Q: The target is the M67 family metallopeptidase from Niallia endozanthoxylica.

Target sequence: MKKLVWDAMVDHCLQEAPYEACGLISGKGGKNETIWKMENIEHSSTRFAMDVKQMERVFKTMKLQGEELTGIYHSHPTALPYPSRNDIKNVHYPNAAYFIVSLSFGKPNVKCYRIKNSLVTHLKINVF

Starting nanobody, numbered sequentially along the chain: EVQLVESGGGLVQAGGSLRLSCVASGIIVSKNYIAWYRQPPGNERDWVATIFRTFIRYADSVKGRFTVSRDNAKNTLYLQMNSLEPEDTATYYCWDYRNEIWGQGTLVTVSS

A: All structures and binding effects here are computed, not measured in a laboratory.

Q: What do the swaps F52L and F55M do in the nanobody's CDR2?

A: Together they are predicted to be neutral. L52 keeps phenylalanine's contact with target L14 and adds A17, while M55 stays against target L103 and trades A17 for P77. Binder Y33 and R53 gain backbone hydrogen bonds, with no net benefit. These sites seem to accept greasy side chains without rings. The starting design remains the parent, the design to beat.

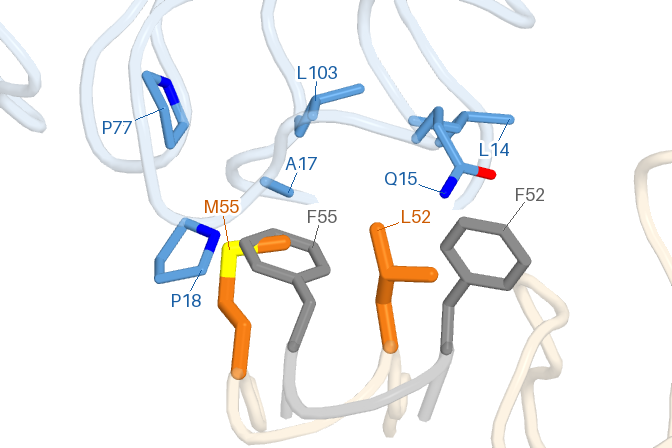
F52L and F55M near target L14, A17, P77 and L103, with old side chains gray, new ones orange and target residues blue. Each close-up shows one of several predicted models, with close polar atoms joined by dashes; the discussion ignores those that don't recur across predictions.

Q: What about Y33R in CDR1, with F52A and R57H in CDR2?

A: This candidate is expected to reduce affinity. No reliable complex emerges. In the parent, Y33 lies against target L14 and P108, and F52 also covers L14, while R57 only grazes the target. Putting a charge at one hydrophobic contact and shrinking another could explain the loss, though the swaps can't be separated.

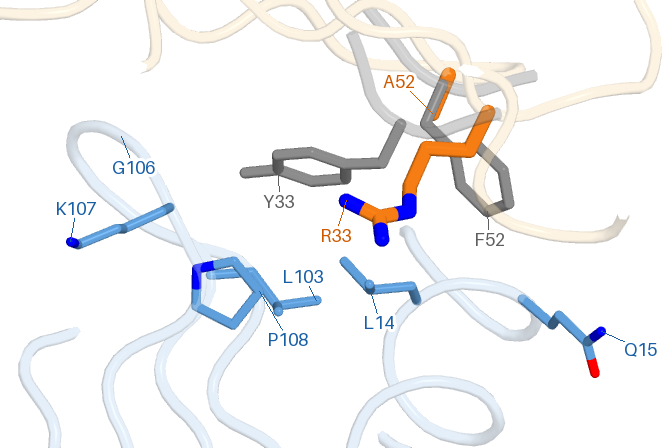
Y33R and F52A beside target L14, G106 and P108.

Q: And F52T with T54L?

A: The pair is predicted to be deleterious. Binder T54 only brushes target A17, whereas F52 rests on L14, which a small, polar threonine may cover poorly. Without a dependable model of the complex, that is tentative.

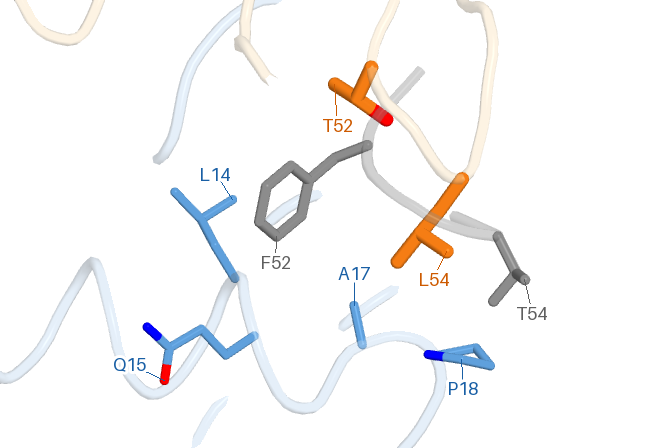
F52T and T54L near target L14, A17 and P18.

Q: How do Y33F, F55L and the CDR3 swap N99S fare?

A: They are expected to enhance affinity, and this candidate becomes the parent. Losing the hydroxyl at 33 removes a hydrogen bond to target G106, but the ring now lies against L14, G106, K107 and P108. L55 keeps target L103, and binder F52 takes over A17. Binder T50 and R53 gain hydrogen bonds to the backbone of target F105 and Q15, respectively. Position 99 has no lasting contact before or after. A better-seated ring is plausible, but no swap can claim the gain alone.

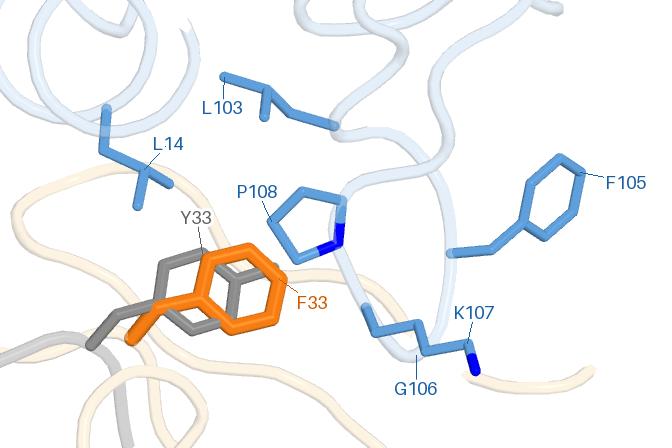
Y33F among target L14, G106, K107 and P108.

Q: What happens with F52V and R53L in CDR2?

A: The combination is predicted to be strongly deleterious. The model cannot place this binder with confidence. In the parent, F52 touches target L14 and A17, and R53 hydrogen-bonds to the Q15 backbone. A leucine side chain cannot donate such a bond, which may matter, but either swap could be involved.

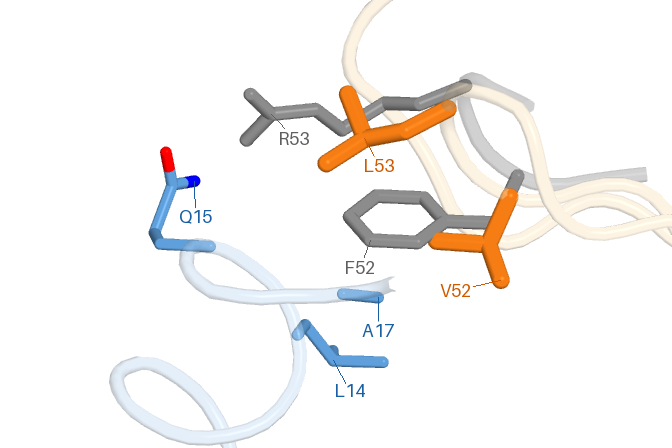
F52V and R53L beside target L14, Q15 and A17.

Q: And T50H with T54V, in the same loop?

A: Affinity is expected to fall. The binding mode becomes uncertain. Binder T54 hardly reaches target P18, but T50 bonds to the backbone of target F105, and a bulkier histidine may not fit that geometry.

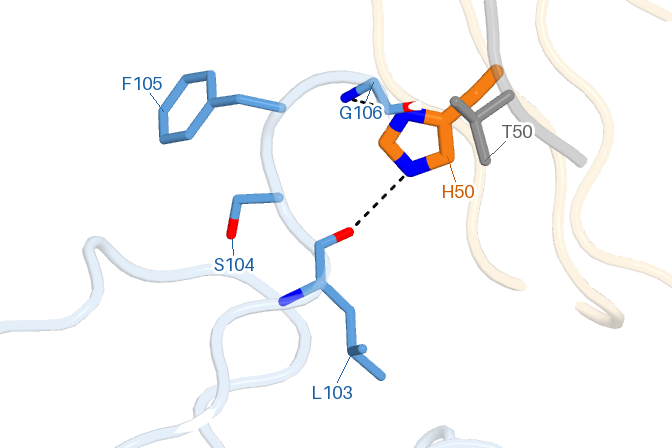
T50H beside target S104, F105 and G106.

Q: What do N32R in CDR1 and R57S in CDR2 bring?

A: They are expected to enhance affinity greatly, and both carry forward. Position 32 has no stable contact either way. R57 lies against target T78 and S104, while serine keeps only S104. Elsewhere, binder F33 reaches target L103, framework W47 reaches S104, and R53 adds a bond to the L14 backbone. Removing the arginine may let the surfaces settle together, though an indirect effect of R32 is also possible.

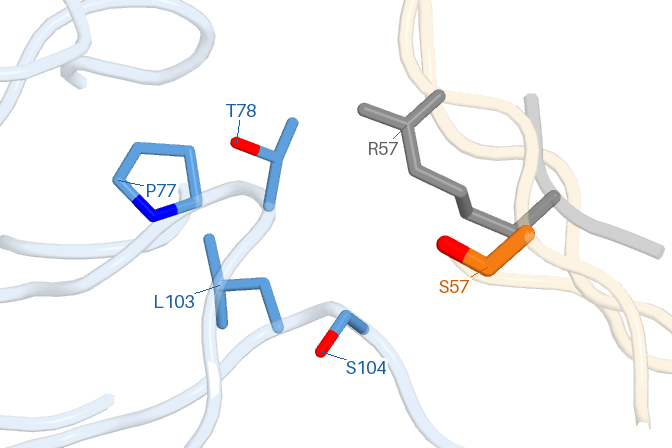
R57S near target T78, L103 and S104.

Q: What if F33Y is paired with Y97F in CDR3?

A: That is predicted to be deleterious. Y33 gains backbone hydrogen bonds to target L103 and F105 but stops packing against G106. F97 keeps tyrosine's contacts with target V10, L14 and P108 and adds K107. The contacts don't readily explain the decline.

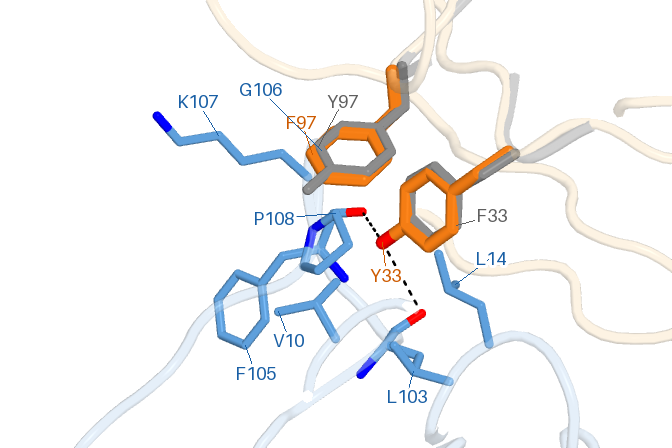
F33Y and Y97F with target V10, L14, L103, F105 and P108.

Q: And F33Y with E100D, also in CDR3?

A: This too is expected to reduce affinity. Y33 keeps the ring's contacts and bonds to the target L103 backbone, and position 100 stays off the interface. However, binder A35, T50 and S57 lose their hold on target G106, F105 and S104, respectively. Both candidates that restore the hydroxyl fall behind, suggesting that it unsettles the fit against this loop, although neither tests it alone.

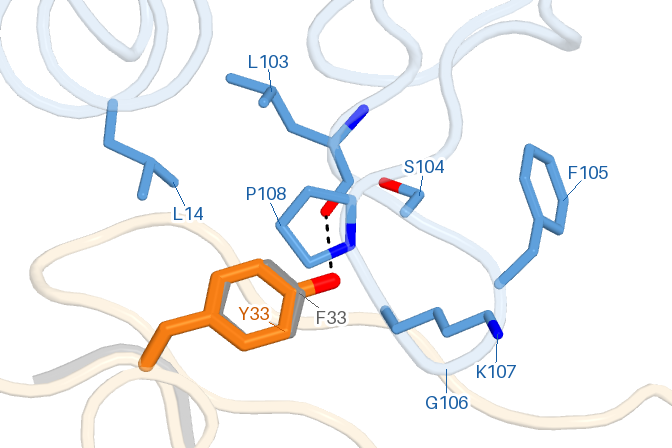
F33Y beside target L14 and the loop from L103 to P108.

Q: What about F33L, F52V and Y97V together?

A: A large reduction in affinity is expected. No trustworthy pose is found. All three original rings touch target L14, and F33 and Y97 also share P108. Shrinking them at once probably leaves too little cover on this hydrophobic patch, but their shares of the loss are unclear.

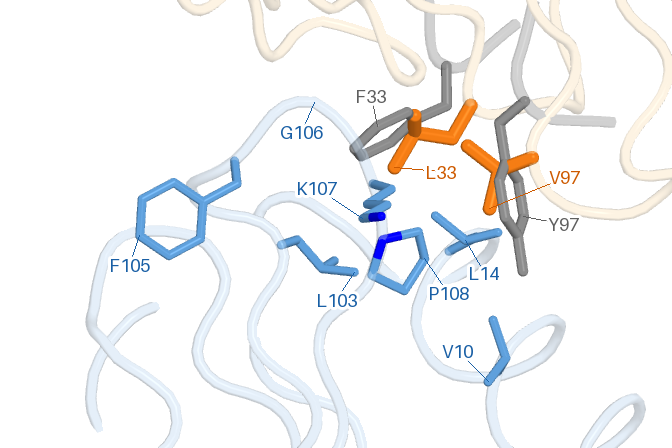
F33L and Y97V near target V10, L14 and P108.

Q: What does Y97G do alone?

A: It is predicted to be strongly deleterious. The parent's tyrosine spans target V10, L14 and P108, and with glycine there is no convincing complex. Glycine removes the side chain and can loosen CDR3, so the ring appears to be an anchor.

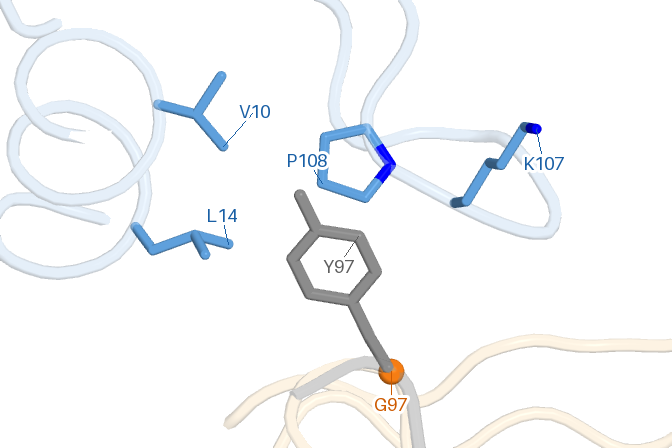
Y97G laid onto the parent's pose, with target V10, L14, K107 and P108.

Q: How about T50E, R53H and Y97R?

A: They are expected to reduce affinity sharply. The binder's placement is again unreliable. The swaps alter T50's link to target F105, R53's backbone bonds to target L14, Q15 and A17, and Y97's hydrophobic contacts. An arginine seems ill suited to target V10 and L14, but any of the three could be responsible.

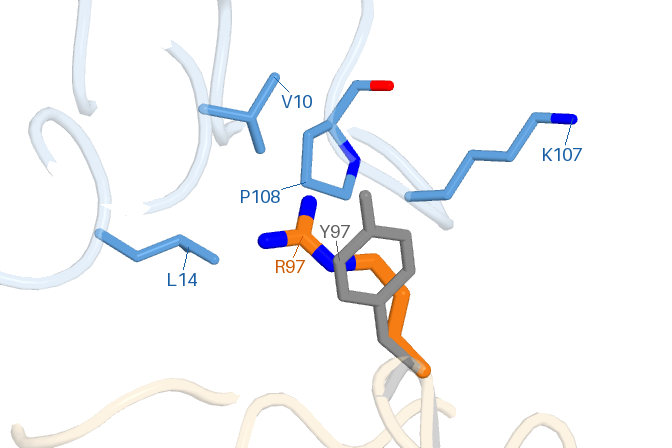
Y97R laid onto the parent's pose, near target V10, L14 and P108.

Q: And F52V by itself?

A: It is predicted to be beneficial, giving a new parent. Valine touches target L14 and A17, just as phenylalanine does. Binder R53 now packs against A17 but gives up its bond to L14, and binder A35 loses its packing on target G106. A compact hydrophobic side chain seems sufficient here and may leave R53 more room. The earlier losses with F52V therefore probably owe more to the accompanying swaps.

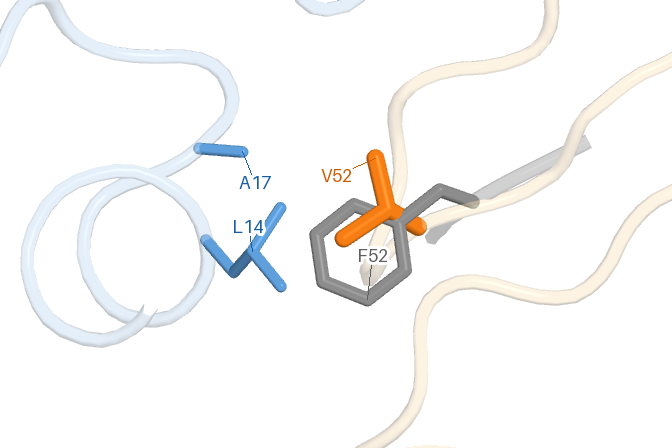
F52V beside target L14 and A17.

Q: What follows from F33L with R53T?

A: The pair is expected to reduce affinity substantially. Of the ring's contacts, L33 keeps only target L14 and P108. T53 retains a backbone bond to target A17 but loses Q15 and the packing on A17. Framework Y37 and W47 also lose contacts with target G106 and S104, and new ones from binder T50 and Y97 don't compensate. Both replacements seem too small to span their sites.

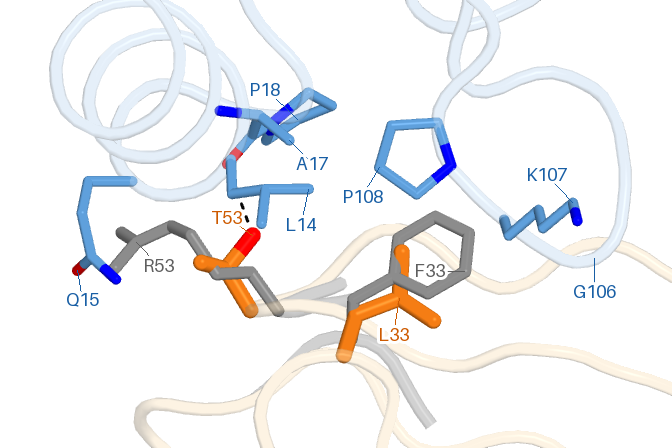
F33L and R53T near target L14, Q15, A17 and P108.

Q: And F33N alone?

A: This swap is predicted to be highly deleterious. The complex can no longer be modelled with confidence. F33 bridges target L14 and the loop residues L103, G106, K107 and P108, a largely nonpolar surface that a small amide is unlikely to fill.

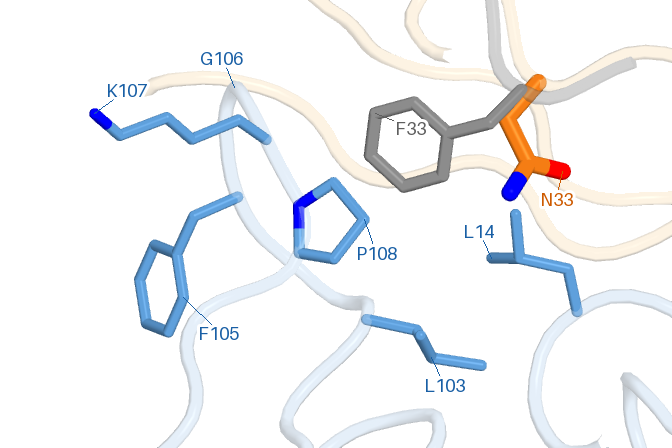
F33N laid onto the parent's pose, among target L14, L103, G106 and P108.

Q: What do A35V, by CDR1, and R53K do?

A: They are expected to reduce affinity greatly. Where A35 just skims target G106, valine presses against it. K53 keeps the bond to target Q15 and the packing on A17, but loses the A17 bond and the Q15 packing. Binder V52 also loses A17. Valine may crowd the target loop, or lysine may hold less well than arginine.

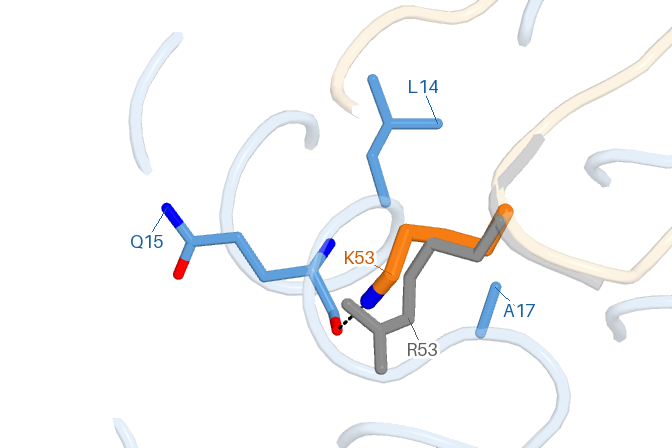
R53K beside target L14, Q15 and A17.

Q: What about R53K with S57F and the CDR3 swap R98K?

A: This candidate is predicted to be neutral, so the parent stays. K53 keeps backbone bonds to both target Q15 and A17. F57 extends from target S104 to T78 and L103, and binder L55 gains T78, while V52 loses L14 and A17. K98 keeps the salt bridge to target D11 but not the one to D7. Gains and losses may cancel. Since lysine at 53 can be tolerated, A35V becomes the likelier culprit in the previous candidate, though not a proven one.

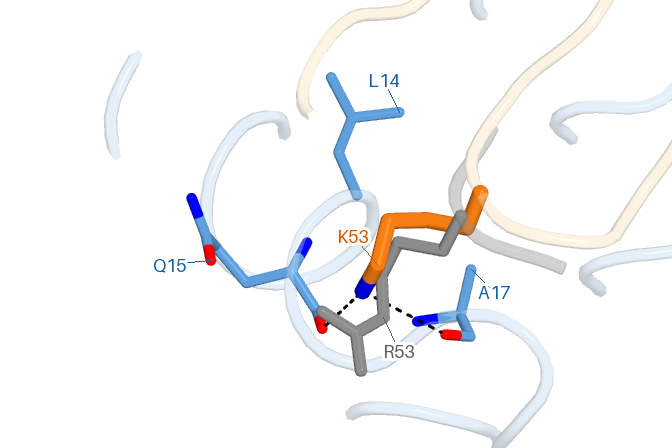
R53K with target L14, Q15 and A17.

Q: Which design comes out best?

A: The one carrying N32R, Y33F, F52V, F55L, R57S and N99S. It is expected to enhance affinity greatly over the start, and its interface is modelled with confidence.

Its sequence is: EVQLVESGGGLVQAGGSLRLSCVASGIIVSKRFIAWYRQPPGNERDWVATIVRTLISYADSVKGRFTVSRDNAKNTLYLQMNSLEPEDTATYYCWDYRSEIWGQGTLVTVSS

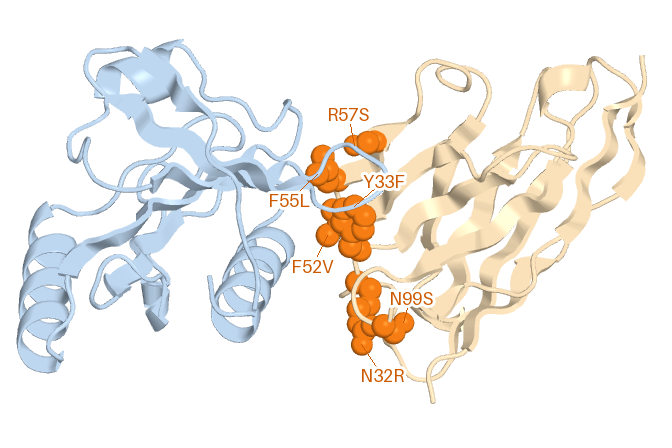
The final complex, with the target pale blue, the binder pale orange and side chains that differ from the start as orange spheres.

Q: What does this target want from a binder?

A: The predictions favor hydrophobic cover around target L14 and P108. Binder position 33 does best as phenylalanine, bridging helix and loop, and Y97 lays a second ring across target W6, V10, L14 and P108. Beside them, a compact valine suits 52, and leucine at 55 rests on target P18 and P77.

Around that core, they favor a long hydrogen-bond donor at 53 for the backbone of target Q15 and A17, and a positive charge at 98, where arginine reaches both D7 and D11. Binder Y37, W47, T50, S57 and W95 hold the target loop from S104 to K107, with Y37 and T50 bonding to its backbone.

They argue against small or charged residues at 33 and 97 and, less firmly, against a hydroxyl on the ring at 33, short or nonpolar residues at 53, and extra bulk at 35 or 50.